# Fitting a minibinder to an alpha-tectorin-like protein

The binder covers a patch of hydrophobic strand residues, flanked by an arginine-rich loop and a loop carrying acidic residues, on an alpha-tectorin-like protein from Osteoglossocephalai. All structures and binding outcomes here come from computation, not from measurement.

Target sequence, possibly a single domain: MIPYHDAHFTCPYEGDVEVQVNQQMYVAVEVEGVDRSQIATVLDNCWATPVNDIDYQIRWNLIIRECPNPEDGTVEVLQNGIDTTSRFSFRVFTFTRPSDQIFLHCQMHLCLVQNGRCAQSCNPGHRRRRRRSLAFYHSAAITMGLKKS

Starting binder, 65 residues: DDNRIRLYLKNSDGDWNEIINLPGDSLEIVIESDDDDTYDFRLRKYYKDDDGDWILKRTRDIHVR

Initially, the binder's second and third strands make backbone hydrogen bonds with the target. Each mutant is made from, and compared with, the incumbent, the best design so far. Residues belong to the binder unless marked as the target's.

## 1. L9N, E28L, D36T

What do L9N, E28L and D36T do together?

The mutant roughly ties with the incumbent in silico and is not kept. In strand 1, residue 9 trades packing against target L112 for a hydrogen bond to target Q38. The pose shifts, residue 28 moves from target S133 and A135 to target Y137, and loop residue 36 loses its salt bridge to target R130. Gains and losses may cancel.

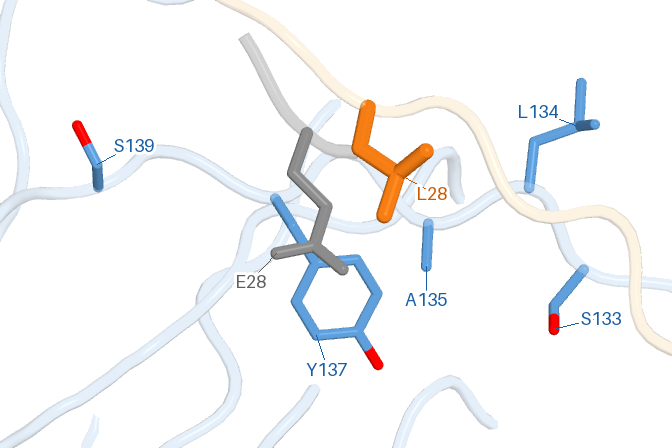
E28L near target S133, A135 and Y137, with the old side chain gray, the new one orange and target residues blue. Throughout, dashed lines are the polar contacts of just the one model drawn; the description keeps to bonds found in a majority of the models.

## 2. I20K, E28L, I31L

How does the binder fare with I20K, E28L and I31L?

It underperforms badly in silico, with no reliable pose. In strand 2, I20 lies against target V34 and I39, a greasy site that probably suits a charged lysine poorly, though the other mutations may contribute.

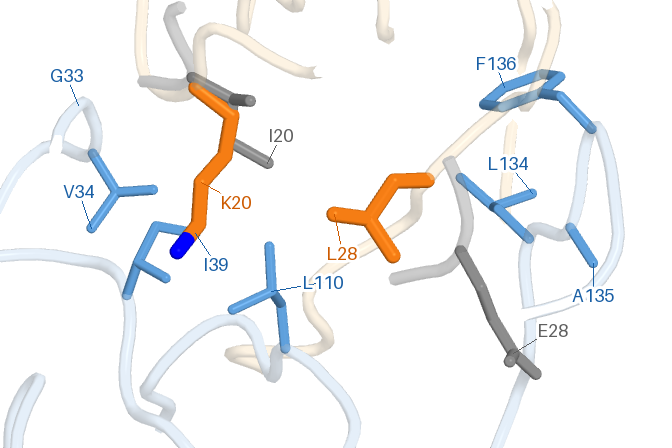
E28L and I20K, overlaid on the earlier pose, near target V34, I39 and A135.

## 3. N21R, R60Y, V64T, R65Y

What follows from N21R, R60Y, V64T and R65Y?

This mutant underperforms in silico and cannot be placed confidently. V64, in strand 5, rests against target L134, and a more polar threonine may weaken that contact, but no mutation is isolated.

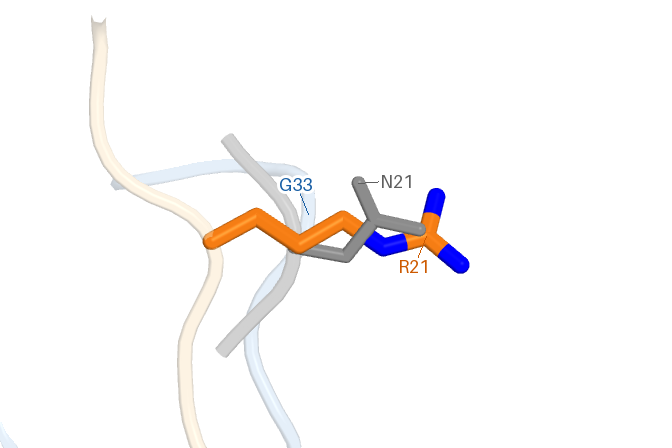
N21R beside target G33.

## 4. E18A, I19T, D37E, R65P

Where do E18A, I19T, D37E and R65P lead?

The combination underperforms in silico, and its pose is uncertain. In strand 2, I19 nestles against target D35, Q38 and I39; threonine may cover them less well, although the cause could lie elsewhere.

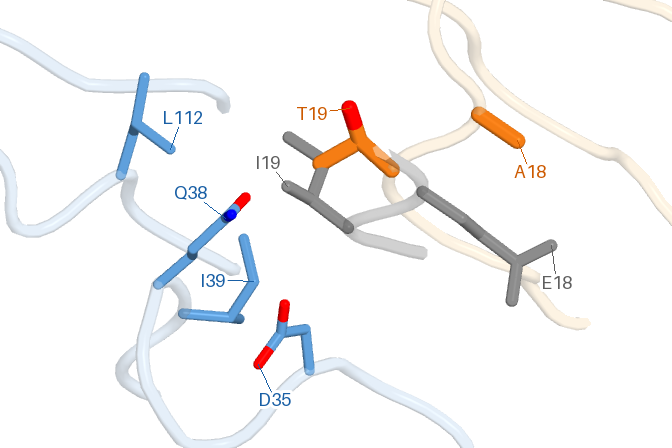
I19T and E18A near target D35, Q38 and I39.

## 5. E18S

What does E18S do alone?

In silico, it underperforms. E18, in strand 2, only grazes target D35, so the contacts do not explain why the mutant lacks a dependable pose.

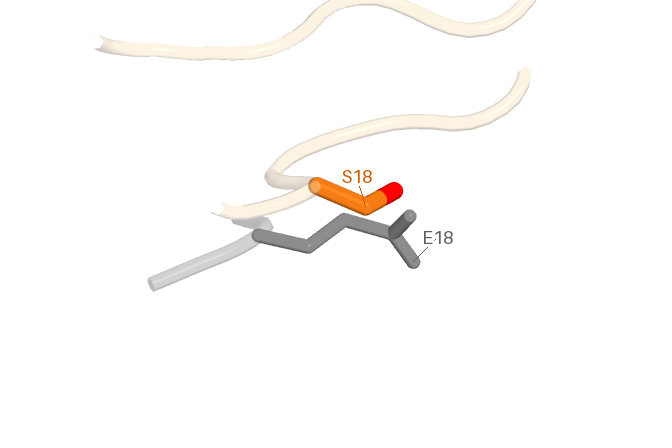
E18S, with no target residue close enough to draw.

## 6. L22I

How does L22I compare?

It draws about level in silico, and the incumbent stays. Strand 2's packing against target G33 and V34 loosens, while V64 gains contact with target R132, perhaps compensating.

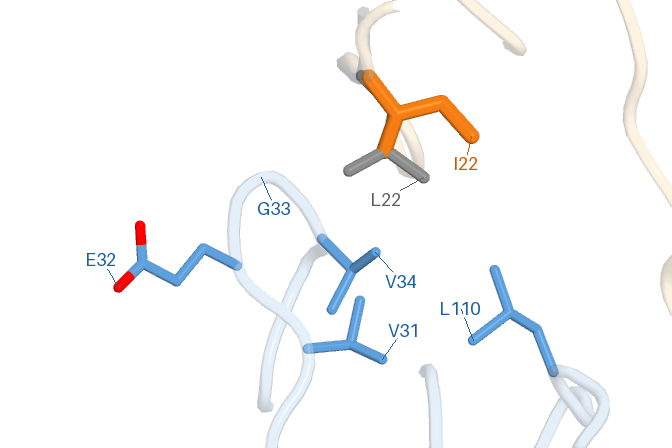
L22I near target E32, G33 and V34.

## 7. I31P

What happens with I31P in strand 3?

The mutant outperforms the incumbent in silico and replaces it. I31 packs against target L112 and shares a backbone hydrogen bond with target R132, whereas proline merely brushes target L134. The pose shifts, bringing I20 onto target F136, and L22 and P23 to target H138. Proline restricts the backbone and lacks an amide hydrogen, which may favor this new alignment.

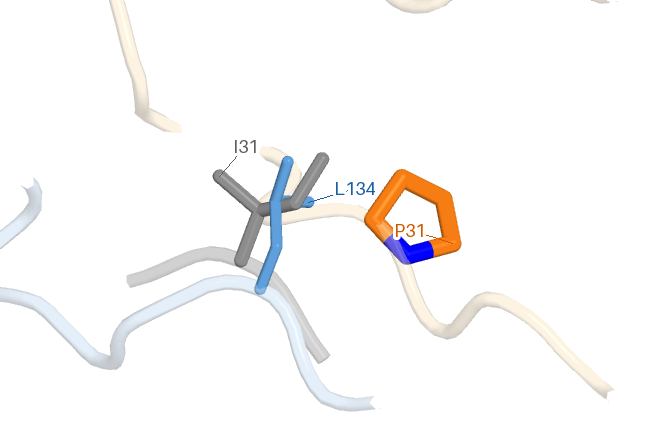
I31P near target L134, with the two binders overlaid.

## 8. N21V, E28K, E32P, D37S

What comes of N21V, E28K, E32P and D37S?

They underperform by a wide margin in silico, leaving no trustworthy pose. In the incumbent, E28 pairs with the backbone of target Y137 and E32 leans on target R132. Another proline might distort this strand, but its effect is not tested separately.

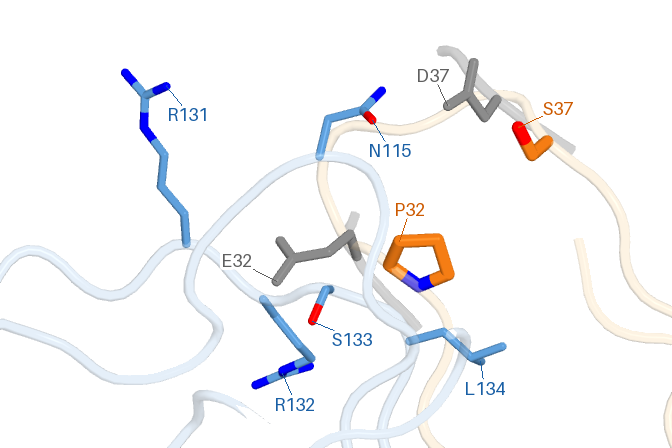
E32P and D37S near target N115, R131 and R132.

## 9. D35G

How does the loop mutation D35G fare?

It outperforms in silico and is carried forward. The salt bridge to target R131 disappears and glycine makes no lasting contact, so contacts do not explain the gain. Extra loop flexibility is one possibility.

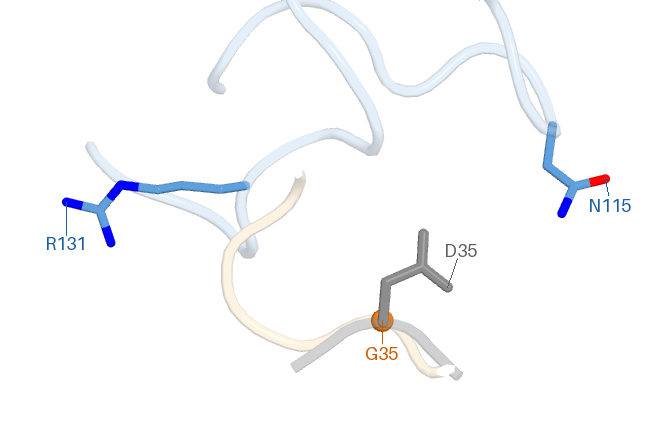
D35G near target N115 and R131.

## 10. I19K, P31T, S33Q, Y39V

What is the effect of I19K, P31T, S33Q and Y39V?

The mutant underperforms severely in silico and has no convincing placement. Besides losing the proline, it puts a charge where I19 meets target I39. It also removes strand 4's Y39, which covers target L112 and L134 and hydrogen-bonds to target Q114. Any of these could matter.

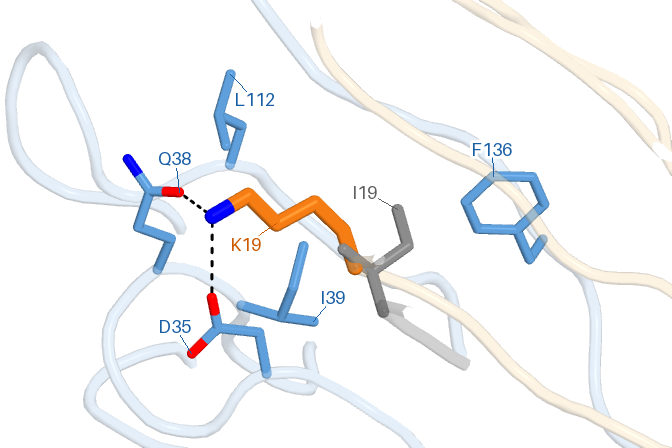
I19K near target D35, Q38 and I39.

## 11. L7Y, S26M, V30A, F41Y

What about L7Y, S26M, V30A and F41Y?

In silico, this set underperforms heavily, with its pose unresolved. L7 and F41 both contact target F136, where tyrosines might crowd the site or bury hydroxyls. Alanine also offers target Y137 less surface than V30 does.

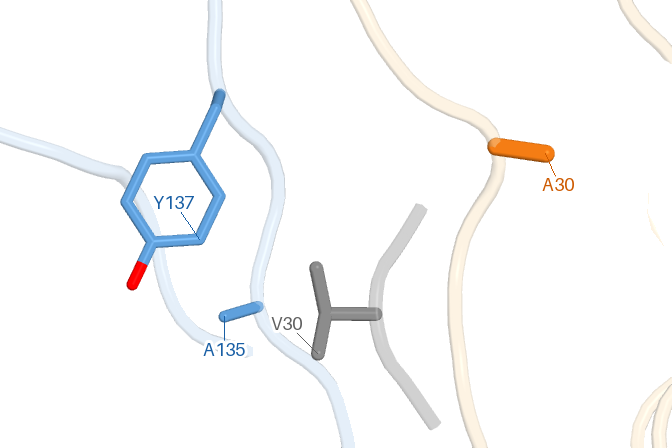
V30A, overlaid on the earlier pose, near target A135 and Y137.

## 12. P31L

What does P31L change?

The mutant greatly underperforms in silico. Leucine gains packing against target L134, but L27 loses target H138, E32 loses target S133, and Y39 loses its hydrogen bond to target Q114. Backbone shape seems to matter more here than hydrophobic bulk.

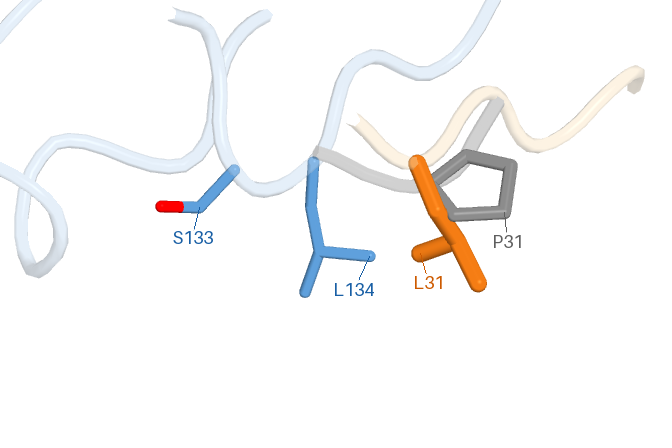
P31L near target S133 and L134.

## 13. I20V, L27R, E28Q

How do I20V, L27R and E28Q perform?

Together they underperform sharply in silico, and no firm pose emerges. I20 sits against target I39, L110 and F136, and loop residue L27 against target F136 and H138. Shrinking one and charging the other plausibly erodes this cluster.

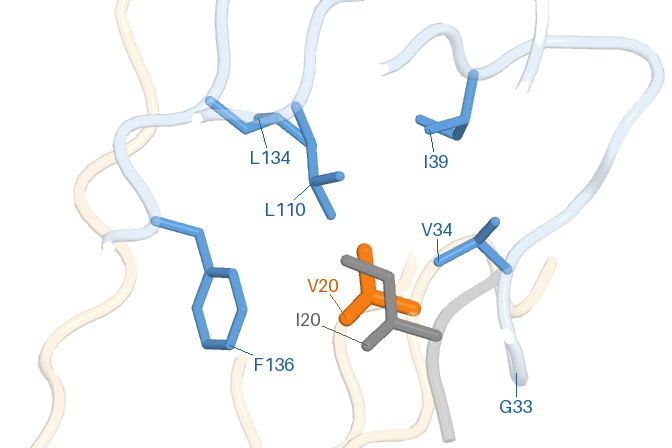
I20V near target I39, L110 and F136.

## 14. E32L, S33G, D34E

What results from E32L, S33G and D34E?

This mutant outperforms in silico and becomes the incumbent. Where E32 simply rests against target S133, L32 pairs with its backbone and packs against target A135. G33 stays peripheral, while E34 gains a backbone hydrogen bond with target R132. Extended pairing beyond the proline may explain the joint gain.

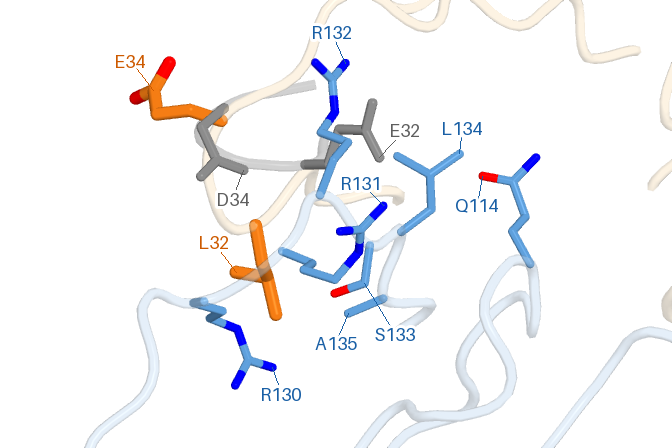
E32L and D34E near target R132, S133 and A135.

## 15. L7H, N21H, I29M, V64I

How does the design respond to L7H, N21H, I29M and V64I?

It underperforms drastically in silico, without a credible pose. L7 and I29 both lie against target F136, so a polar histidine or a longer methionine may disturb that packing.

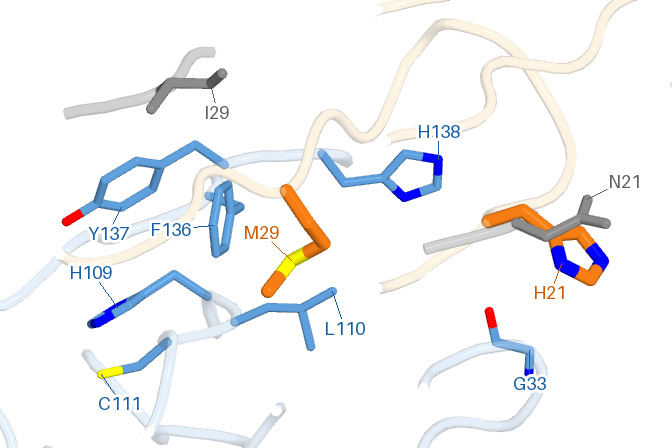
I29M and N21H, overlaid on the earlier pose, near target G33 and F136.

## 16. L32Y, D36P, D37E, R65Q

What do L32Y, D36P, D37E and R65Q bring?

The mutant outperforms in silico, and its mutations are kept. Y32 preserves the backbone pairing and spreads across target R130, S133, L134 and A135. E37 forms a salt bridge with target R131 and a backbone hydrogen bond with target R132, which D37 only skims. P36 makes no steady contact, and Q65 retains a backbone hydrogen bond to target R132. Broader coverage of the basic loop probably helps, but no single mutation can claim the credit.

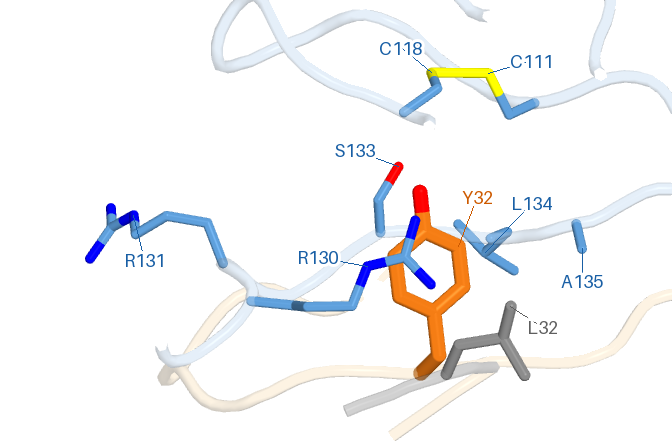
L32Y near target R130, S133, L134 and A135.

## What does this target want from a binder?

Mutant 16 is the best overall, far outperforming the start in silico. It carries I31P, E32Y, S33G, D34E, D35G, D36P, D37E and R65Q.

Final binder: DDNRIRLYLKNSDGDWNEIINLPGDSLEIVPYGEGPETYDFRLRKYYKDDDGDWILKRTRDIHVQ

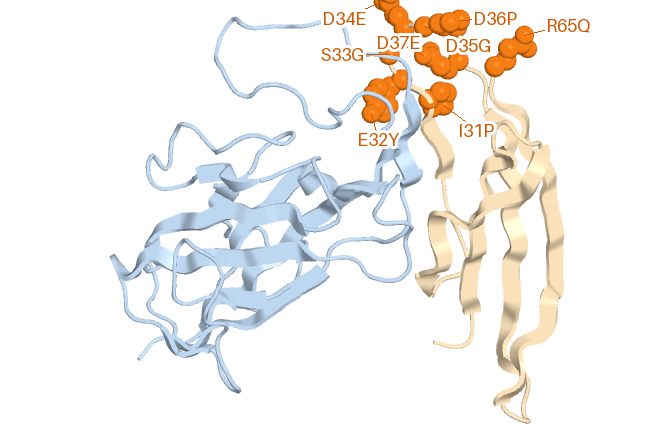
The final complex, with the target pale blue, the binder pale orange and side chains that differ from the start as orange spheres.

The predictions favor hydrophobic side chains at binder positions 7, 19, 20, 29 and 41, covering target I39, L110, L134 and F136, with Y39 supplying both packing and hydrogen bonds. They also favor backbone pairing from binder positions 19 and 21 to target D35 and G33, and from binder positions 28, 30 and 32 to target Y137, A135 and S133.

Near the target's arginine-rich loop, the preferred binder combines proline at 31, tyrosine at 32, glycine at 35 and glutamates at 34 and 37. The predictions argue against bulky aliphatic residues at 31 and serine at 18. Less certainly, since these mutations come in groups, they disfavor polar or charged replacements within the hydrophobic cluster.